# Questions on an antibody Fv against an SCP2 domain-containing protein

A lysine on a helix of the target, an SCP2 domain-containing protein from an Acidimicrobiales bacterium, meets acidic side chains from both halves of our starting antibody Fv. All structures and outcomes here come from computational prediction, and none has been checked by experiment.

Target: MADTEALDWITPLAARGPVPGLARPLRLSYVVPKTADGDLSFSATFEPADGDGGGDGDEADEVELTAVPKVADLLASGASTPNVAWMSGKLKVASGPTGPLLAVLALADSVAAAG

Starting Fv: VH: EVQLQQSGTVLARPGASVKMSCEASGYTFTYAIMHWVKQRPGQGLEWIGAIFFGNGKTSYIQKFKGKAKLTAVTSTTSVYMELSSLTNEDSAVYYCTLEAEETDDEYWGQGTLVTVSA VL: EIVLTQSPVTLSVTPGDSVSLSCRASRDIYEELHWFQQTSHESPRLLIKYVSRSMSGIPSRFSGSGSGTDFTLSINSVETEDFGMYFCQQDWTLSYTFGGGTKLEIK

A model of the two together, with the target as the first chain:
Amino acid sequence: MADTEALDWITPLAARGPVPGLARPLRLSYVVPKTADGDLSFSATFEPADGDGGGDGDEADEVELTAVPKVADLLASGASTPNVAWMSGKLKVASGPTGPLLAVLALADSVAAAG
Amino acid sequence: EVQLQQSGTVLARPGASVKMSCEASGYTFTYAIMHWVKQRPGQGLEWIGAIFFGNGKTSYIQKFKGKAKLTAVTSTTSVYMELSSLTNEDSAVYYCTLEAEETDDEYWGQGTLVTVSA
Amino acid sequence: EIVLTQSPVTLSVTPGDSVSLSCRASRDIYEELHWFQQTSHESPRLLIKYVSRSMSGIPSRFSGSGSGTDFTLSINSVETEDFGMYFCQQDWTLSYTFGGGTKLEIK
């Protein structure tokens, strides 16, 4: 299992700045259950690139993703991407709308291809 | 059709090293992992480690750290495994297996027999 | 390390019999449990992935069930080509492990 911080792919992704194609802010949570360190959780907020949806905090969509430790390691190592894992059923949406998620996963794919 | 072709039988003395190969052909997946598995007679199957085609990173089970070394040739789909400081406990058939991340498909090589004897 | 314990070690049957092979994990691995067949001098073949998902080309007489720590491979009406070794394997983490195997042999 990779180090805890190495498993967090969402915080660095959110730090890249506003997301093209995102209509409203998205609070994304990512949970890796039952690791040697217990359940691990990471979260970040993604902001729209245009037409800033910076209304009150009640306007953000919230999505939770989960992956088993193997899949978390594959994502951390670059052996998979979030979009590939989601399309194959290995990165699961535990709650929340999938529409806003697609813009974030597209960004994640572009970063993986560069790296 | 994906095929994995492994190098031939190795006869070795204790203390030597051996390097074996696994070549994938017909492979079209963007993301793949090459795994290596040891099988001694009567001992079942034992996972050794893996190499990620996308970035060349490796992972090993603790038992094989320092014993096995996986490398890939950057311009091909060939992977090599080197086993060092051979003992009779290293006598086994070694399989390579390809896991395609985009699908749940898994492909196996025919195995390489390694025999270590004084 | 996640230990997989298979039972029985050997299963002697007549073609046409239906059988069940057991695999128990030392910890909860959800549905990250897979079944392999190894016959004669051939490489292992993946039969079933994620407990119950049959791979393409696998006869329908093979099925899997279970979750968590207890898993079963069922063979309905064993055929002569089915005799050999069966292994369960877990990939909960990138430290894969296999069970010790069950030998299916002709009575």

Numbering is sequential along each chain, and binder residues are marked heavy or light. The lysine is target K70, which forms salt bridges with heavy E99 and light D91. The light chain also covers target P33, K34, V68 and P69, while the heavy chain touches the stretch from target L74 to K90. Each variant is made from the running best, initially the starting Fv, and compared with it.

## 1. Light T93->I

Q: What does light T93->I, in CDR-L3, do?

A: Predicted binding is reduced, so the edit is dropped. Threonine and isoleucine both only graze target P69 and K70, and the contacts do not explain the loss.

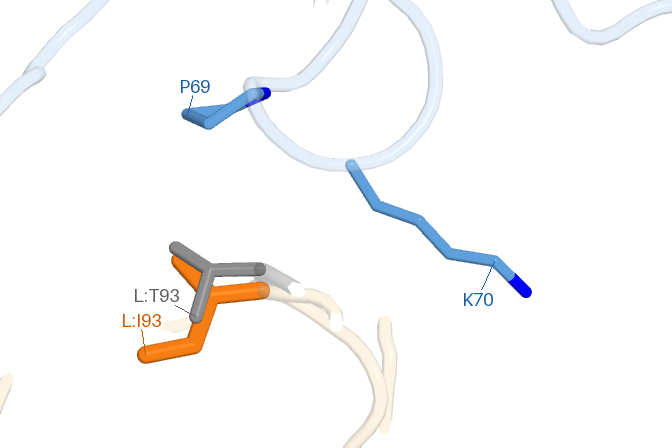
Light T93->I near target P69 and K70, with the old side chain gray, the new one orange and target residues blue. The close-ups each come from a single predicted structure, whose polar contacts are dashed; the text counts only contacts that most of the models share.

## 2. Heavy E99->T

Q: How does heavy E99->T fare in CDR-H3?

A: It ranks far worse and is discarded. The glutamate forms a salt bridge with target K70, whereas the threonine variant cannot be placed reliably on the target. A short, neutral side chain probably cannot replace that charge pairing.

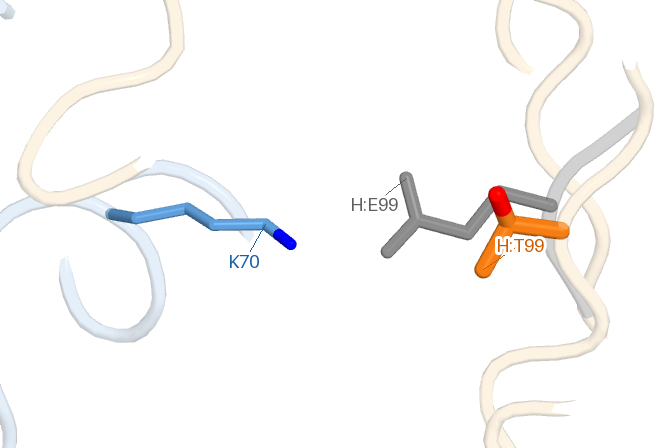
Heavy E99->T beside target K70.

## 3. Light D28->T/Y50->D

Q: What follows from light D28->T/Y50->D, in CDR-L1 and CDR-L2?

A: The predicted effect is negative, and neither edit is kept. Light D28 has a salt bridge with target K34 and light Y50 brushes target K90, but neither replacement makes a lasting contact. The lost bridge is a plausible cause, though the edits cannot be judged separately.

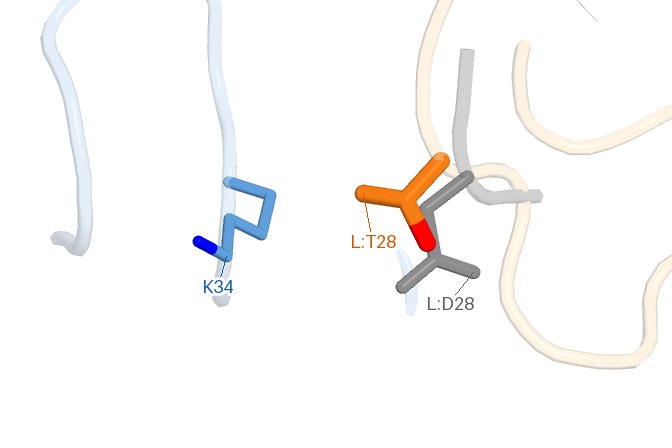
Light D28->T beside target K34.

## 4. Heavy Y31->F

Q: What happens when heavy Y31->F removes a hydroxyl from CDR-H1?

A: Predicted binding is essentially unchanged, and the running best stands. Tyrosine rests against target A79, T81 and V84, and phenylalanine covers these along with S80. The hydroxyl appears to add little to the ring's packing.

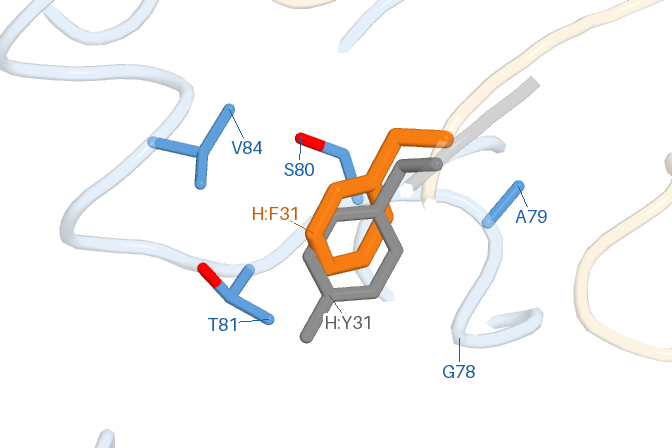
Heavy Y31->F with target A79, S80, T81 and V84.

## 5. Heavy Y31->H

Q: And heavy Y31->H, at the same position?

A: This edit is predicted to boost binding, and the variant becomes the running best. Tyrosine's packing against target A79, T81 and V84 gives way to a hydrogen bond from histidine to the backbone of A79. Heavy E101 also gains contact with target V84. The smaller, polar ring may suit the exposed backbone of this loop, or the benefit may come partly through heavy E101.

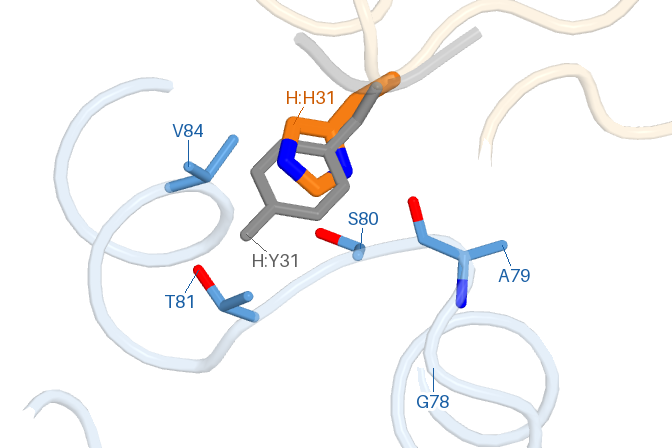
Heavy Y31->H with target A79, S80, T81 and V84.

## 6. Heavy E101->R/light D91->E

Q: What comes of editing both CDR3 loops, with heavy E101->R/light D91->E?

A: The variant ranks worse and is set aside. Heavy E101 hydrogen-bonds to target S80, lies against V84 and bonds to K90 through its own backbone, while arginine only skims target A79 and V84. At light 91, glutamate preserves the packing and salt bridge with target K70.

Elsewhere, heavy H31 loses its bond to target A79 and light L94 leaves target L74, while heavy F52 reaches target S77 and light Y50 bonds to target K90. A positive charge near K90 may be unfavorable, but neither edit is isolated.

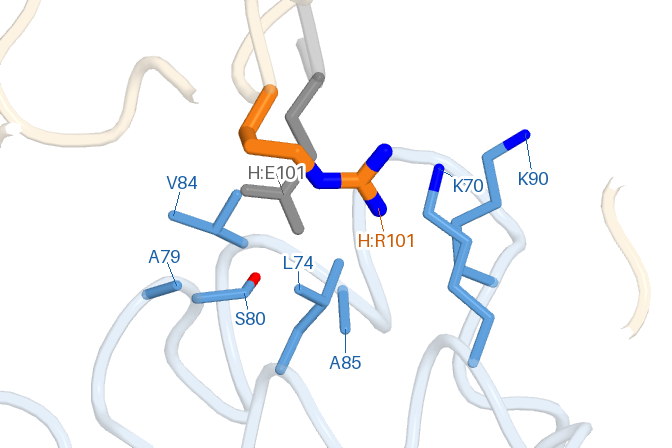
Heavy E101->R with target A79, S80, V84 and K90.

## 7. Heavy N55->L/light L94->R

Q: Where does heavy N55->L/light L94->R, in CDR-H2 and CDR-L3, take the design?

A: Predicted binding is sharply reduced, and both edits are dropped. Heavy N55 hydrogen-bonds to the backbone of target S77, and light L94 sits against target K70 and L74. The variant has no trustworthy bound structure. Leucine cannot make a side-chain hydrogen bond, and arginine brings positive charge near K70, so either could be responsible.

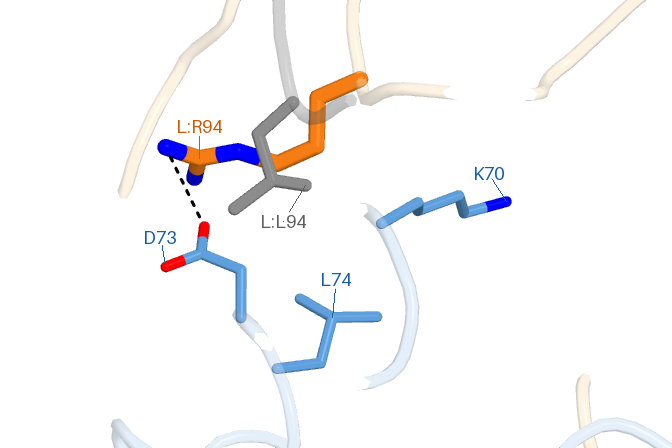
Light L94->R with target K70, D73 and L74.

## 8. Heavy E101->S

Q: What does heavy E101->S do in CDR-H3?

A: It is predicted to diminish binding and is not kept. Glutamate's contacts with target S80, V84 and K90 dwindle to a faint touch on S88 and K90. Serine seems too short to supply anything in their place.

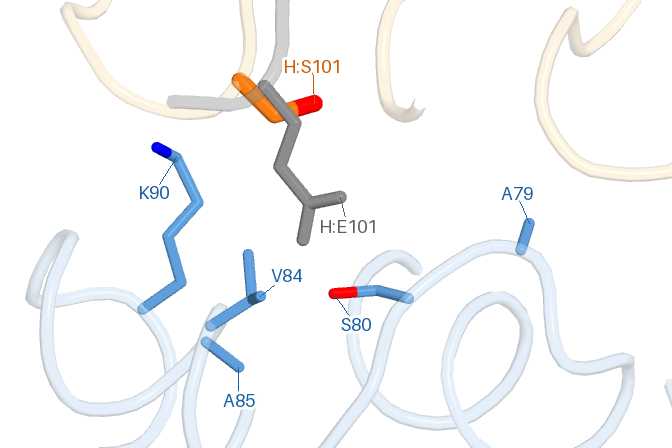
Heavy E101->S with target S80, V84 and K90.

## 9. Heavy D104->W/light L94->Y

Q: How do aromatic rings fare in the CDR3 loops, with heavy D104->W/light L94->Y?

A: The pair is predicted to destabilize the complex greatly, so the running best stays. Heavy D104 forms a salt bridge with target K90, and light L94 contacts target K70 and L74. With the rings in place, the binding arrangement is uncertain. Crowding is a reasonable guess, but this variant cannot tell us at which position.

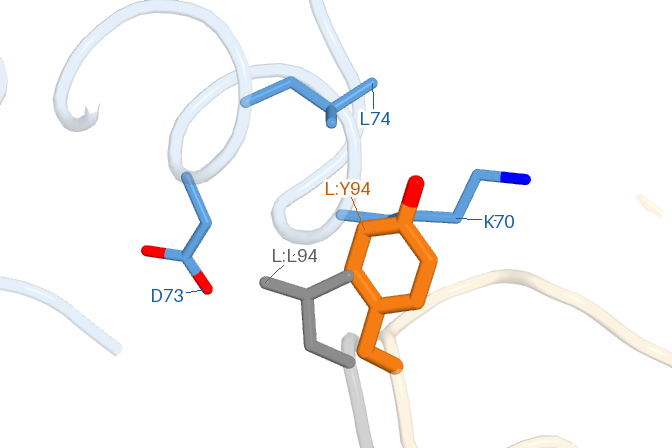
Light L94->Y with target K70, D73 and L74.

## 10. Light D91->W

Q: What is the effect of light D91->W, in CDR-L3?

A: The predicted effect is strongly negative, and the edit is discarded. Aspartate lies against target K70 and pairs with its charge, while the tryptophan variant yields no dependable structure of the complex. Since glutamate preserves those contacts in variant 6, lost charge, added bulk or both are likely causes.

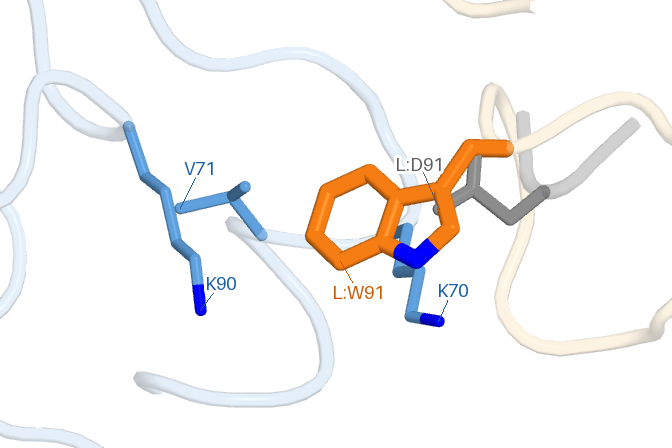
Light D91->W with target K70, V71 and K90.

## 11. Heavy E101->L

Q: What happens when heavy E101->L puts a hydrophobic side chain in CDR-H3?

A: Predicted binding is improved, and the edit joins heavy H31 in the running best. Glutamate's contacts with target S80, V84 and K90 are exchanged for leucine packing against target L74, and heavy H31 loses its bond to target A79. Burying leucine against leucine apparently outweighs the lost polar contacts. Neither serine nor arginine makes that contact here.

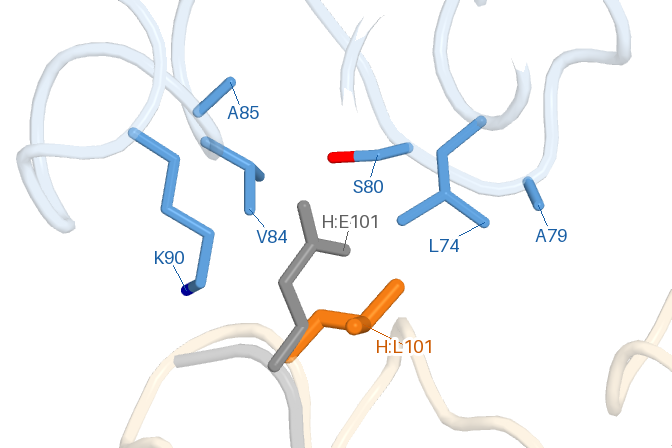
Heavy E101->L with target L74, S80, V84 and K90.

## 12. Light W92->Y

Q: How does light W92->Y, an exchange of aromatics in CDR-L3, compare?

A: It ranks worse, so tryptophan stays. Both residues contact target V68 and P69 and share a backbone-to-backbone hydrogen bond with K70. Tyrosine adds a bond to the backbone of target P33 but gives up packing against P33 and K34. Heavy H31 also leaves target V84, and light L94 leaves target L74. The broader indole probably covers this patch better.

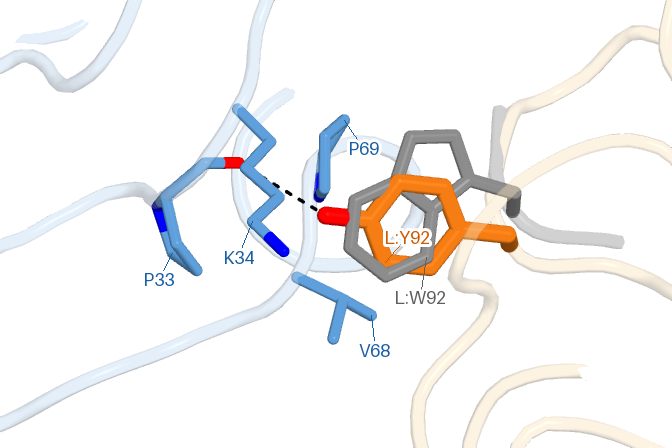
Light W92->Y with target P33, K34, V68 and P69.

## 13. Heavy D104->Y

Q: What results from heavy D104->Y, in CDR-H3?

A: The predicted effect is about neutral, and aspartate is retained. The salt bridge with target K90 is replaced by ring packing against target S88 and K90, which seems a roughly even trade.

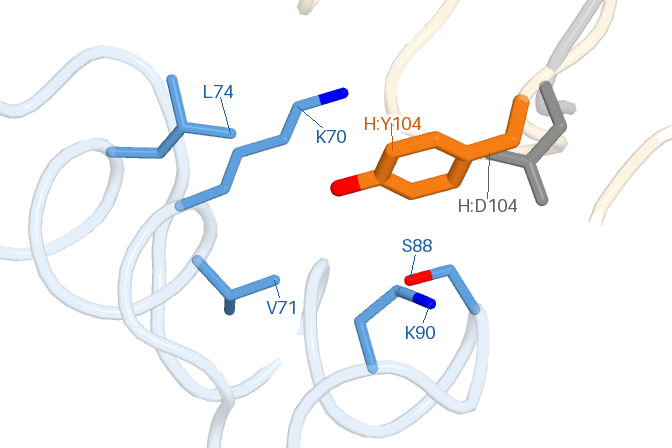
Heavy D104->Y with target residues including S88 and K90.

## 14. Light T93->N/L94->P

Q: What about the adjacent CDR-L3 edits light T93->N/L94->P?

A: The variant ranks far worse and is dropped. Light T93 only grazes target M1, P69 and K70, whereas light L94 nestles against target K70, D73 and L74. The edited Fv cannot be positioned with confidence. Proline may distort the loop as well as remove leucine's packing, though asparagine's share is unknown.

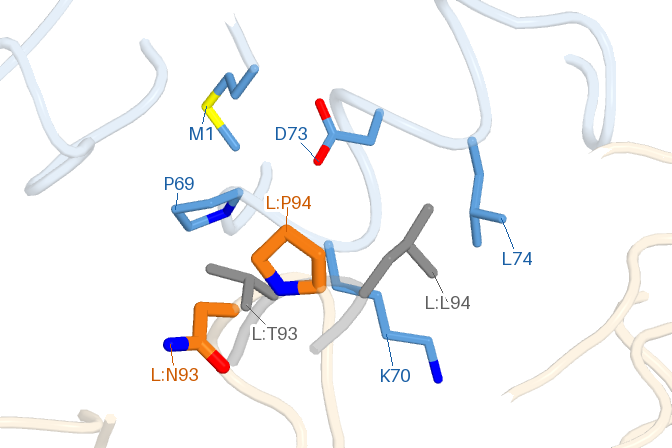
Light T93->N/L94->P with target P69, K70, D73 and L74.

## 15. Light M55->E

Q: What does light M55->E do by adding a charge to CDR-L2?

A: It ranks about the same and is not carried forward. Neither side chain holds a contact with the target. Heavy E102 gains packing against target V84, light Y50 bonds to target K90 and light L94 leaves target D73, with no clear net effect.

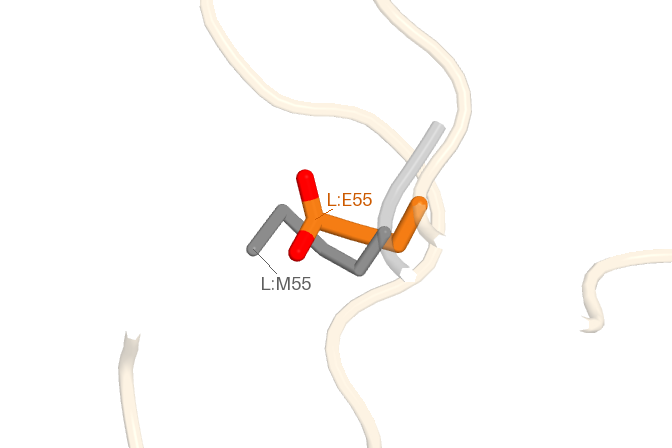
Light M55->E, with no target residue close enough to be drawn.

## 16. Heavy D104->G

Q: What happens when heavy D104->G removes a side chain from CDR-H3?

A: Predicted binding is reduced, and aspartate stays. Glycine loses the salt bridge with target K90 and makes no stable contact of its own. Light Y50 gains a hydrogen bond to that lysine, while heavy K57 parts from target S77. Together with variant 13, this suggests that the position needs to engage K90, by either charge or packing.

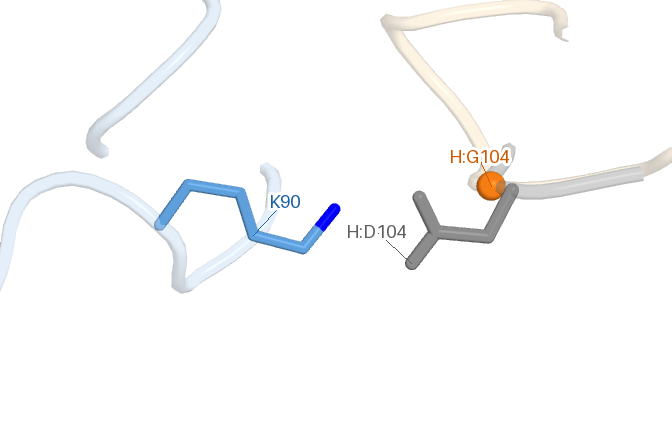
Heavy D104->G beside target K90.

## 17. Heavy H31->Y/light Y30->M

Q: How does heavy H31->Y/light Y30->M, in the two CDR1 loops, turn out?

A: The pair is predicted to stabilize the complex, giving a new running best. Heavy H31 by now rests against target V84, and the restored tyrosine spreads over A79, S80, T81 and V84. Methionine at light 30 keeps contact with target P33 and K34 and adds V68.

Heavy N55 gains a hydrogen bond to target S77 and contact with A79, heavy E102 reaches target V84, and heavy K57 leaves target S77. Broader packing may explain the gain, but neither edit can be credited alone. Histidine's earlier advantage may have depended on having glutamate at heavy 101.

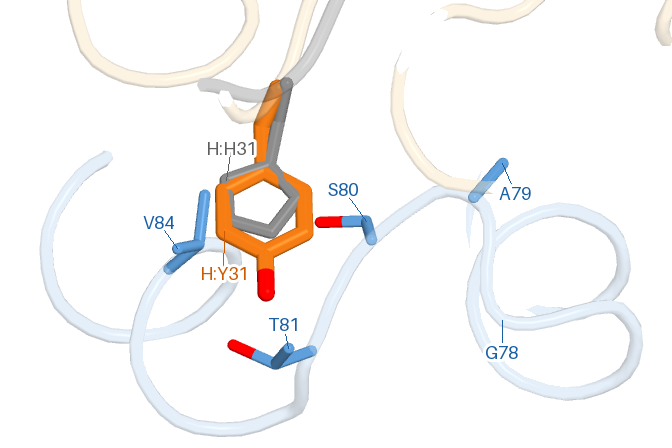
Heavy H31->Y with target A79, S80, T81 and V84.

## What this target wants from a binder

Variant 17 is the overall best, ranking far better than the start with a confidently predicted interface. Because heavy 31 returns to tyrosine, its net edits are heavy E101->L/light Y30->M.

Final Fv: VH: EVQLQQSGTVLARPGASVKMSCEASGYTFTYAIMHWVKQRPGQGLEWIGAIFFGNGKTSYIQKFKGKAKLTAVTSTTSVYMELSSLTNEDSAVYYCTLEALETDDEYWGQGTLVTVSA VL: EIVLTQSPVTLSVTPGDSVSLSCRASRDIMEELHWFQQTSHESPRLLIKYVSRSMSGIPSRFSGSGSGTDFTLSINSVETEDFGMYFCQQDWTLSYTFGGGTKLEIK

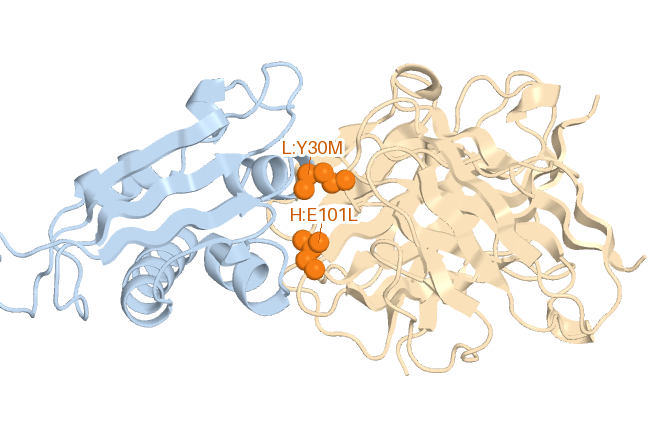
The whole final complex, with the target pale blue, the binder pale orange and the side chains changed by heavy E101->L/light Y30->M as orange spheres.

The predictions favor an acidic pocket for target K70, formed by heavy E99 and light D91 and lined by light L94 and Y96. They also favor partners for the outlying lysines: an acid at light 28 for target K34, although that position is never edited alone, and aspartate or tyrosine at heavy 104 for target K90.

Around these charges, they favor hydrophobic cover, with leucine at heavy 101 against target L74 and tryptophan at light 92 across target K34, V68 and P69. The best design also has methionine at light 30, a ring at heavy 31 over target A79 to V84, and heavy N55 hydrogen-bonded to target S77.

The predictions argue against removing either acid beside target K70, shrinking heavy 101 or 104 until contact is lost, and placing tyrosine at light 92 or isoleucine at light 93. Replacing light L94 also calls for caution: every variant that does so ranks far worse, though each carries a second edit.